# Mutating a Nanobody Against a Putative Quinol Monooxygenase

The target is a putative quinol monooxygenase from Ferrimonas, possibly one domain of it.

Target sequence: MSRPISLTAVLRLKPGIDVQKGMTAIAAFCSDMRNEPGCCFAHAMQQNDDPYRFILWEQYHDSEAQQAHFLA

Starting nanobody, with both chains numbered sequentially from their first residue: QVQLVETGGGLVQAGGSLRLSCAASGNISGSYALGWYRQAPGKQRELVAAIIPEVMEMYADSVQGRFTISRDNAKNAVYLQMNSLTPEDTAVYFCNARIRSPGSRGTYESYWGQGTQVTVSS

In silico complex, binder last:
């Protein structure tokens, strides 16, 4: 039984970009991550105090699955 | 086909700086996402930094404020400036480019380099 591996990242939209365009691009990025082998979860959360700032949360099943993906 | 080659790794003392470069054989200026990932011995790959061109930049919490991702379209290259390095930054660093396949939704081609070793001594 492999343990899930969680990663977080801070994401900032470039100044002046339409926030809705940014959210669409982030959703596509997360959707593509969820299609990768070994990915359990990928989700971006917009911050209430700064609409240009997001937290990205990712989970993967284990390092062996993730490493096999890299070598493919 | 795109080939990515990382350079700039090496041995550095804690508190030091390194600049990694990723050179591409094919045009990566149209990539929808470009990034740097790292993997330490016995650990899983983790995102270090990524960009969606003209839209956003993102950084792992562990490197926020210390690392800066950038690209130079004219040189077909991606860079990672790493400052204030600590031994926990020791890893093989990989460059990645995601290119969305024409005419297909939700699909992309992902290209990876072979990696460059960064070792930070205390």
């Amino acid at each position: 039984m492999s343990r899930p591996i969680s990663l977080t990242a801070v994401l900032r939209l470039k100044p002046g970009i339409d926030v809705q365009k940014g959210m669409t691009a982030i959703a596509a990025f997360c959707s593509d991550m969820r299609n990768e082998p070994g990915c359990c979860f990928a989700h971006a959360m917009q911050q209430n105090d700064d609409p240009y700032r997001f937290i990205l949360w990712e989970q993967y099943h284990d390092s062996e699955a993730q490493q096999a993906h890299f070598l493919a | 086909q795109v080939q990515l080659v990382e350079t700039g790794g090496g041995l550095v003392q804690a508190g030091g700086s390194l600049r990694l470069s990723c050179a591409a054989s094919g045009n990566i200026s149209g990539s929808y996402a470009l990034g740097w990932y790292r993997q330490a011995p016995g650990k899983q790959r983790e995102l270090v930094a990524a960009i969606i061109p003209e839209v956003m930049e993102m950084y792992a919490d562990s490197v926020q404020g210390r690392f800066t991702i950038s690209r130079d379209n004219a040189k077909n290259a991606v860079y990672l400036q790493m400052n204030s390095l600590t031994p926990e930054d020791t890893a093989v660093y990989f460059c990645n480019a995601r290119i969305r396949s024409p005419g297909s939704r939700g699909t992309y081609e992902s290209y990876w380099g072979q990696g460059t070793q960064v070792t930070v001594s205390s």

All the structures below, and every rise, fall or tie in binding, are computational estimates; none has been measured.

## M56I

Met56 lies in CDR2, where its side chain packs against the target's Leu11, Leu13 and Ile26. The mutation replaces it with isoleucine, also nonpolar but branched. Predicted affinity is essentially unchanged, and Met56 stays. Ile56 keeps Leu11 and Ile26 but loses Leu13, while Ala33 of the binder loses its packing on the target's Phe29. Swapping one nonpolar side chain for another probably preserves most of the character of this contact.

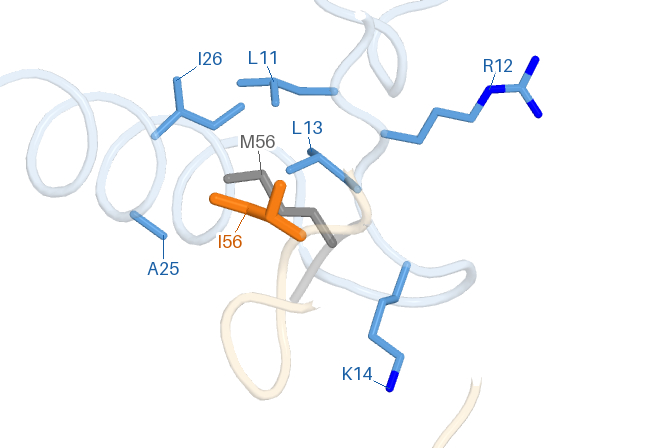
M56I, with the old side chain in gray, the new one in orange and the target's Leu11, Arg12, Leu13, Lys14, Ala25 and Ile26 in blue. Dashes in these pictures mark polar contacts in a single prediction; the text counts only contacts that most of the models share.

## Y32K

Tyr32, in CDR1, packs on the target's Phe29 and hydrogen-bonds to its Asp32. Lysine replaces the aromatic ring with a flexible, positively charged chain. The calculation scores the two as equals, so the tyrosine is kept. Lys32 forms a salt bridge with the target's Asp32 but no longer packs on Phe29, and the whole pose shifts. The opposite charges plausibly make up for the lost aromatic contact.

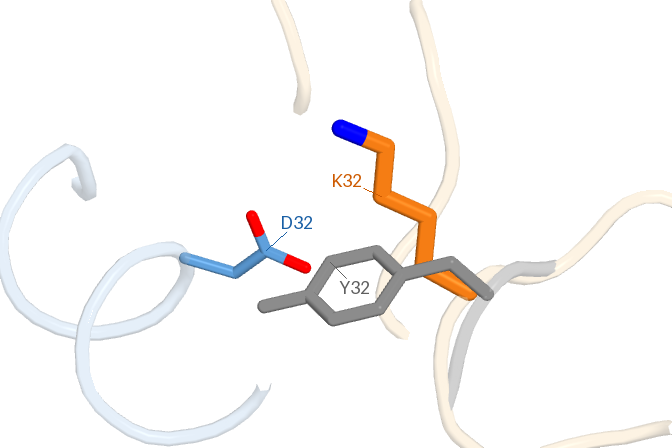
Y32K beside the target's Asp32, with the old binder laid onto the new pose.

## R100S

Arg100, in CDR3, makes a salt bridge with the target's Asp32. Serine is short and uncharged. Computed binding neither rises nor falls, and Arg100 remains in the best design so far. Ser100 has no lasting contact with the target. Framework contacts from Gln44 and Arg45 also disappear, while Ile52 gains packing on the target's Ala25. The salt bridge may therefore contribute little overall.

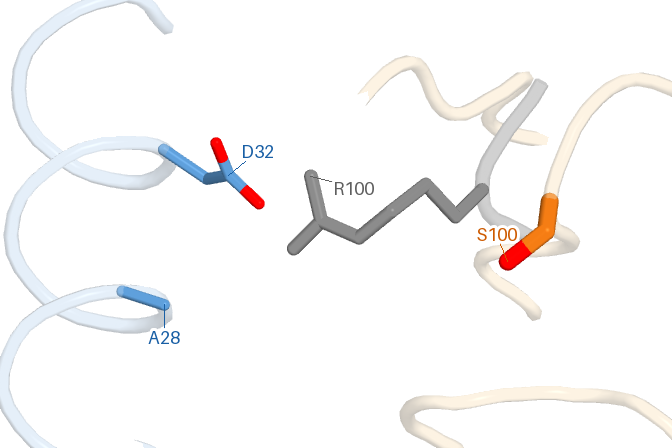
R100S, with the target's Ala28 and Asp32.

## R98S

Arg98 is another CDR3 arginine. It packs on the target's Phe29 and forms a salt bridge with its Glu36. The mutation puts a small, neutral serine there. This variant is predicted to weaken binding, and it is set aside. The model does not settle on a position for Ser98, so its contacts cannot be read. Serine cannot replace the arginine's charge, which offers a likely reason for the decline.

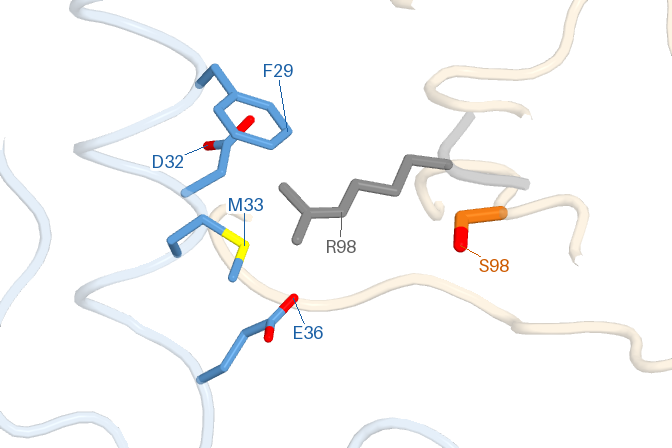
R98S, with the target's Phe29, Asp32, Met33 and Glu36.

## R100Q/G106R

Two CDR3 mutations come together here. Arg100, with its salt bridge to the target's Asp32, becomes glutamine; Gly106, which only brushes the target's Asp32 and Asn35, becomes arginine. The modelled interface comes out level with the best design so far, and neither mutation is adopted. Neither new side chain holds a steady contact, and Ala33 and Arg98 both lose their packing on the target's Phe29. The contacts do not explain why these losses cost nothing, and the two mutations cannot be judged separately.

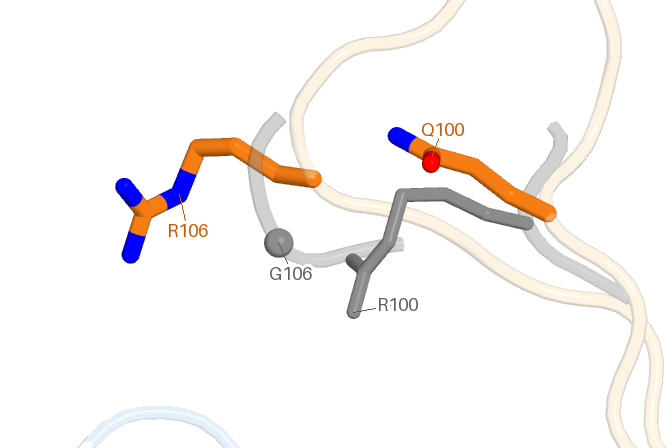
R100Q/G106R, with the old binder laid onto the new pose and no target residue close enough to be drawn.

## V55I/R98Y

Val55, in CDR2, packs on the target's Ile17, and its backbone hydrogen-bonds with the backbone of Lys14. It becomes isoleucine, while Arg98, with its contacts to the target's Phe29 and Glu36, becomes tyrosine. The calculation disfavors the pair, so both original residues stay. Neither new residue is placed reliably. Tyrosine lacks the positive charge that arginine offers Glu36, a possible factor, but this variant cannot separate its effect from that of V55I.

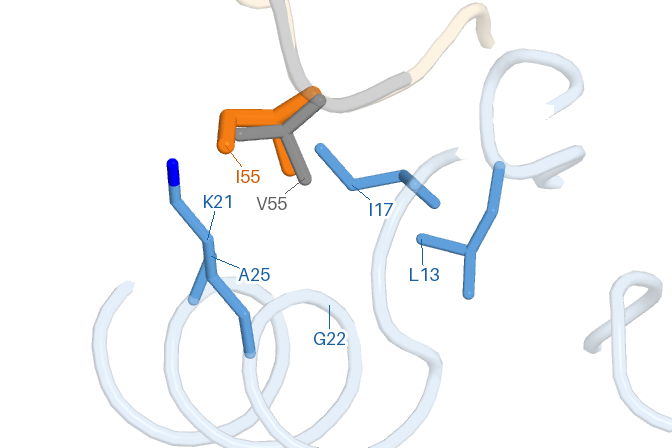
The V55I mutation, with the target's Leu13, Ile17, Lys21, Gly22 and Ala25.

## R98D

Here the same arginine, Arg98, with its packing on the target's Phe29 and salt bridge to Glu36, becomes aspartate, reversing the charge. Predicted affinity decreases, and the mutation is dropped. Asp98 has no dependable modelled position. A negative side chain near the target's negative Glu36 would be expected to meet repulsion rather than attraction.

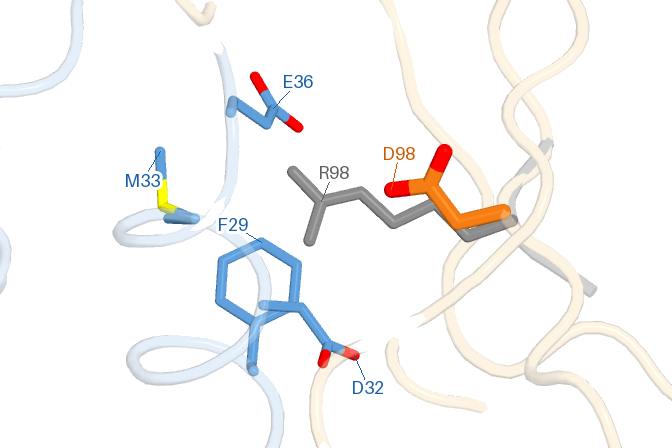
R98D, laid onto the earlier design's pose, with the target's Phe29, Asp32, Met33 and Glu36.

## Y59W

Tyr59, at the end of CDR2, pairs with the target's Val10 through a hydrogen bond between the two backbones. Tryptophan is a larger aromatic residue. Computed binding holds steady, and Tyr59 is retained. Trp59 keeps the backbone hydrogen bond and adds packing on the target's Arg12, but Arg98 loses its packing on Phe29. The gain and the loss may roughly cancel.

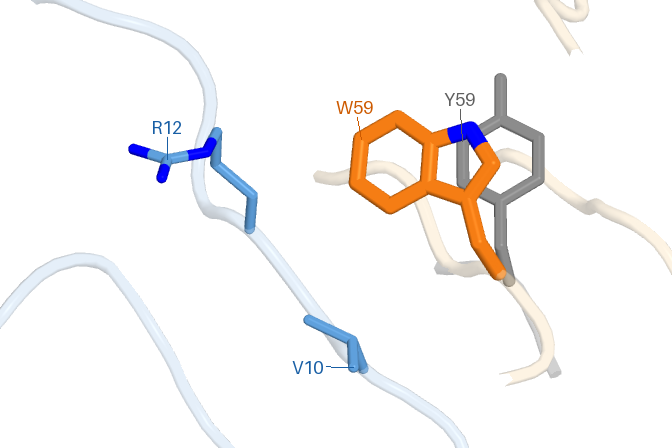
Y59W, with the target's Val10 and Arg12.

## Y32S

Tyr32 again starts with its packing on the target's Phe29 and its hydrogen bond to Asp32. Serine retains a hydroxyl group but has no ring. The modelled interface deteriorates, and the tyrosine stays. Ser32 is left without a trustworthy position. It is probably too small to replace the tyrosine's broad contact, and it lacks the charge that lysine brought to the same site.

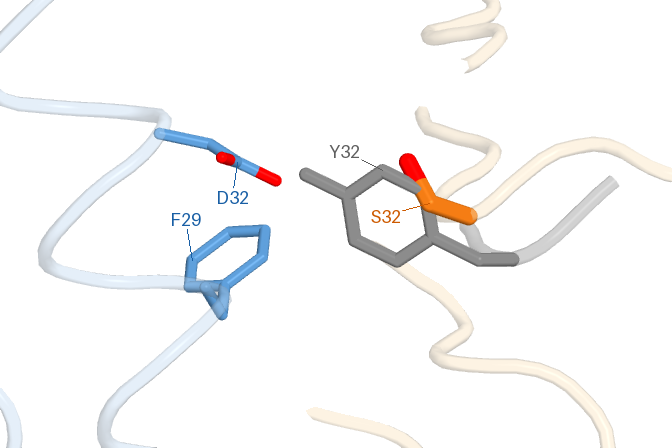
Y32S, with the target's Phe29 and Asp32.

## Y32H/P53I

Tyr32, in contact with the target's Phe29 and Asp32, becomes histidine. Pro53, a CDR2 residue with no steady target contact, becomes isoleucine. Together they are predicted to strengthen binding, and both are carried forward. His32 still packs on Phe29 but loses the hydrogen bond to Asp32. Ile53 now packs on the target's Ala25 and Phe29, and the pose shifts. The new nonpolar contacts may help, though this variant alone cannot divide the credit.

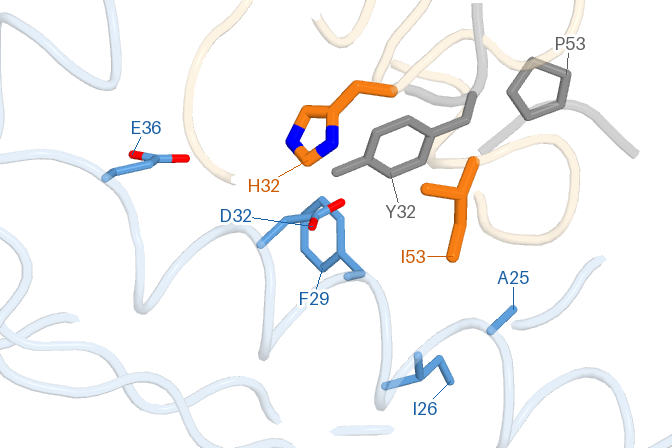
Y32H/P53I, with the target's Ala25, Ile26, Phe29, Asp32 and Glu36.

## M56I, with His32 and Ile53 in place

In the shifted pose, Met56 packs on the target's Leu11, Arg12, Leu13 and Ile26. The isoleucine mutation is now made in this new setting. Predicted affinity increases, and Ile56 joins the best design so far. It packs on Leu11, Ala25 and Ile26, while neighboring Ile53 gains packing on the target's Ala28. The same mutation made no difference in the starting design, so its benefit appears to depend on the surroundings, perhaps through a better nonpolar fit beside Ile53.

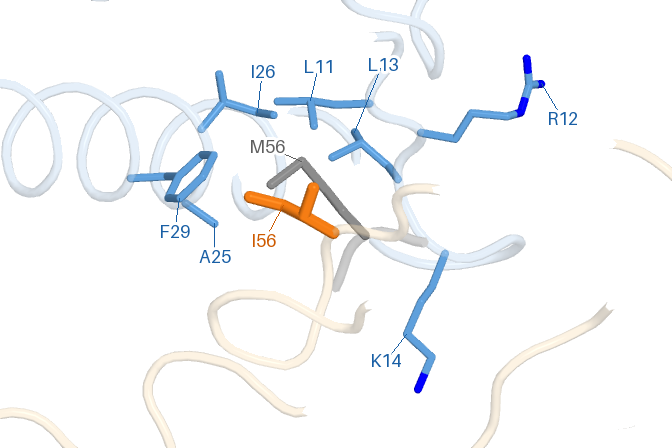
M56I in the new setting, with the target's Leu11, Arg12, Leu13, Lys14, Ala25, Ile26 and Phe29.

## H32Y

His32 packs on the target's Phe29 and Asp32. This mutation restores the original tyrosine while leaving Ile53 and Ile56 in place. The change is favored by the calculation, and Tyr32 returns to the best design so far. It keeps both packing contacts and regains the hydrogen bond to Asp32, the likely source of the gain. The result also suggests that histidine was not the helpful half of Y32H/P53I.

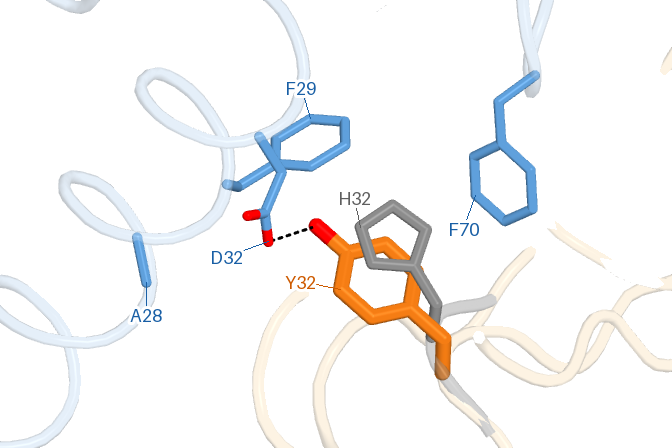
H32Y, with the target's Ala28, Phe29, Asp32 and Phe70.

## I52T/G106M

Ile52, in CDR2, packs on the target's Phe29 and becomes the more polar threonine. Gly106, in CDR3, lies only loosely near the target's Asp32, Asn35, Glu36 and Pro37, and becomes methionine. Computed binding falls sharply, and both mutations are rejected. Thr52 still reaches Phe29, but Met106 finds no steady contact. Tyr32 loses its packing on Phe29, and the binder's Arg105 loses a salt bridge with the target's Asp32. These losses fit the decline, but which mutation causes them remains unknown.

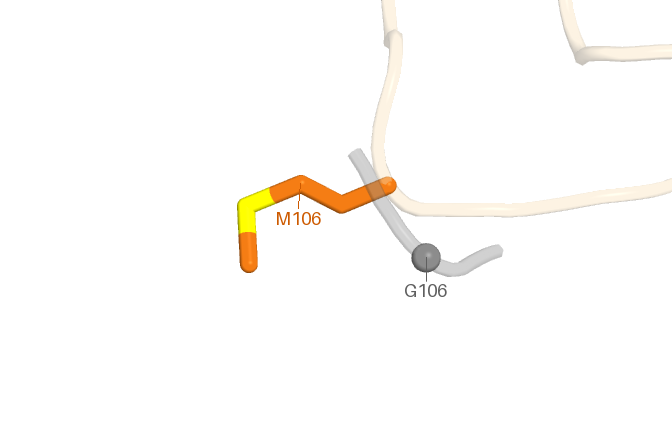
The G106M mutation, with the old binder laid onto the new pose and no target residue close enough to be drawn.

## Y32F/M58Q

Tyr32 packs on the target's Phe29 and Asp32 and hydrogen-bonds to Asp32; phenylalanine keeps the ring but removes the hydroxyl. Met58, in CDR2, packs on the target's Leu11 and becomes the polar glutamine. The pair is predicted to weaken binding, so neither is kept. Both new residues preserve the packing, but the hydrogen bond to Asp32 is gone. That loss may matter, as may placing a polar group against Leu11; the variant cannot tell them apart.

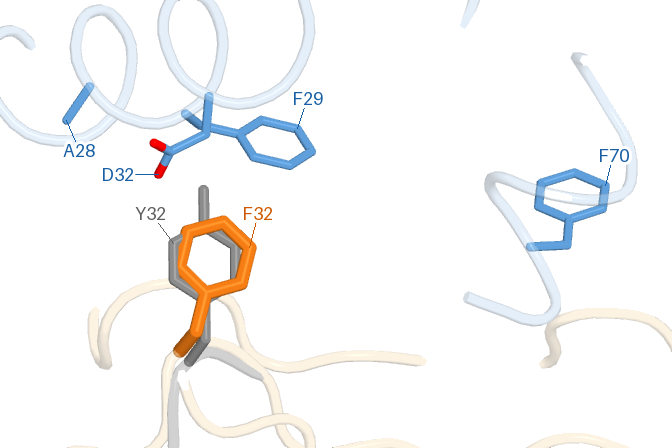
The Y32F mutation, with the target's Ala28, Phe29, Asp32 and Phe70.

## M58R

Met58 is now changed alone, from a nonpolar side chain on the target's Leu11 to a long, positively charged arginine. The calculation finds no meaningful difference, and methionine stays. Arg58 still packs on Leu11, adds Phe70 and forms a salt bridge with the target's Glu58. Why these extra contacts bring no predicted gain is not clear from the model.

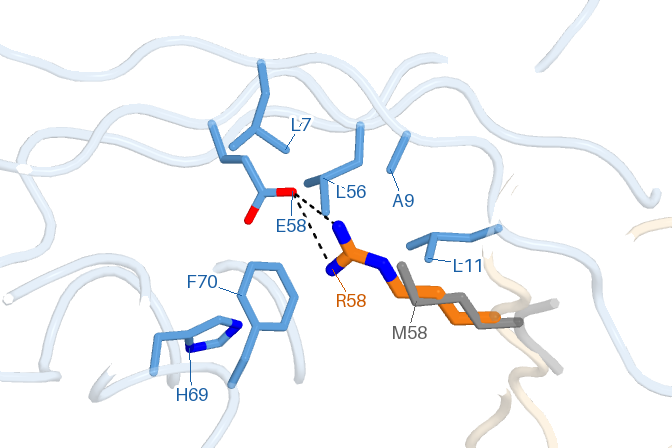
M58R, with the target's Leu7, Ala9, Leu11, Leu56, Glu58, His69 and Phe70.

## R98L

In the current best design so far, Arg98 no longer pairs with the target's Glu36; its side chain instead hydrogen-bonds to the backbone of Phe70. Leucine gives up that polar contact for a nonpolar one. The modelled interface improves, and Leu98 is carried forward. It packs on Phe70, while the binder's Tyr37 gains packing on the target's Leu71 and a hydrogen bond to its backbone. With the salt bridge already absent, a nonpolar side chain probably suits Phe70 better.

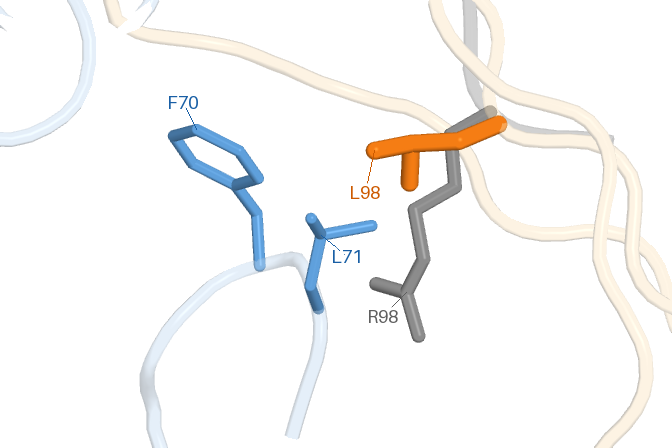
R98L, with the target's Phe70 and Leu71.

## I56L

Ile56 packs on the target's Leu11, Ala25 and Ile26. Leucine has the same size and nonpolar character but branches differently. Predicted affinity drops, and Ile56 remains. Leu56 touches Ile26 and Phe29 but loses Leu11 and Ala25, and Ile53 loses the target's Ala28. Since size and polarity barely change, side-chain shape is the likelier cause.

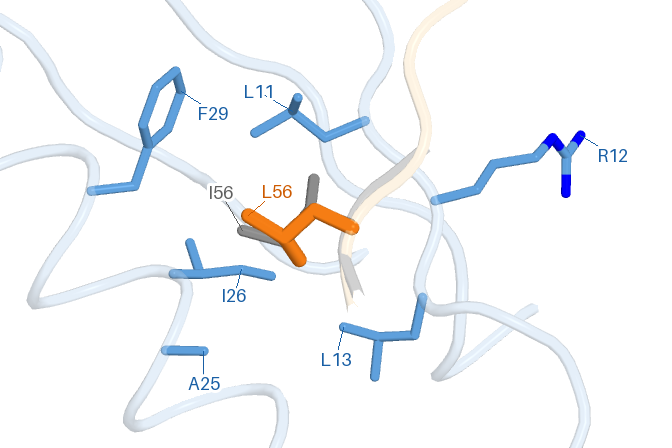
I56L, with the target's Leu11, Arg12, Leu13, Ala25, Ile26 and Phe29.

## I56F

The last mutation replaces Ile56, with its contacts to the target's Leu11, Ala25 and Ile26, by the much bulkier phenylalanine. Binding is predicted to weaken greatly, and Ile56 is kept. Phe56 reaches more of the target, including Leu13, Gly22 and Phe54, but loses Ala25. Elsewhere, Tyr32 and Ile52 lose packing on Phe70 and Leu71, and Tyr37 loses its hydrogen bond to Leu71. The large ring probably disturbs the surrounding fit.

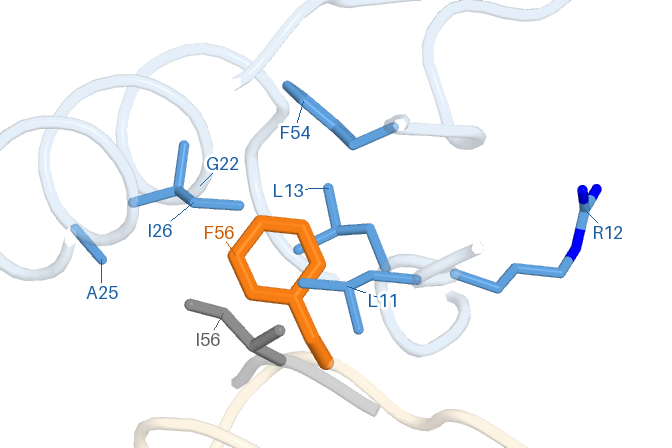
I56F, with the target's Leu11, Arg12, Leu13, Gly22, Ala25, Ile26 and Phe54.

## The best design overall

The overall best is the variant that added R98L. It differs from the start by P53I, M56I and R98L, and its predicted binding is far stronger.

Final nanobody sequence: QVQLVETGGGLVQAGGSLRLSCAASGNISGSYALGWYRQAPGKQRELVAAIIIEVIEMYADSVQGRFTISRDNAKNAVYLQMNSLTPEDTAVYFCNALIRSPGSRGTYESYWGQGTQVTVSS

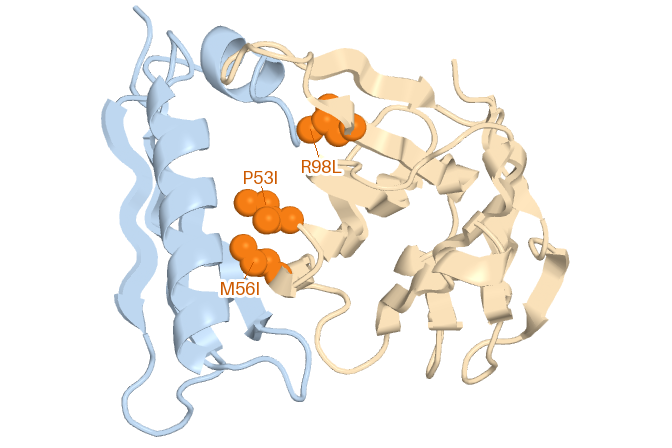
The whole final complex, with the target in pale blue, the binder in pale orange and the side chains that differ from the start as orange spheres.

## What this target wants from a binder

The predictions favor a nonpolar CDR2 surface against the target's Leu11, Ala25, Ile26, Ala28 and Phe29. Isoleucine suits position 56 once Ile53 is present; leucine is worse there and phenylalanine far worse. Ile53 probably helps, although it arrived with another mutation.

Position 32 favors an aromatic ring that also hydrogen-bonds to the target's Asp32. Tyrosine does both. Lysine can substitute in the starting design, but serine cannot.

Position 98 depends on the pose. Where arginine pairs with the target's Glu36, serine and aspartate are unfavorable; where it sits by Phe70 instead, leucine is better. Arg100 seems less critical, since serine costs nothing there.

Position 58 tolerates arginine, and position 59 tolerates tryptophan. Caution is sensible with I52T, G106M, V55I and M58Q, which appear only in weaker pairs and have not been judged alone. Above all, the predictions favor side chains that fit their neighbors over those that simply touch more of the target.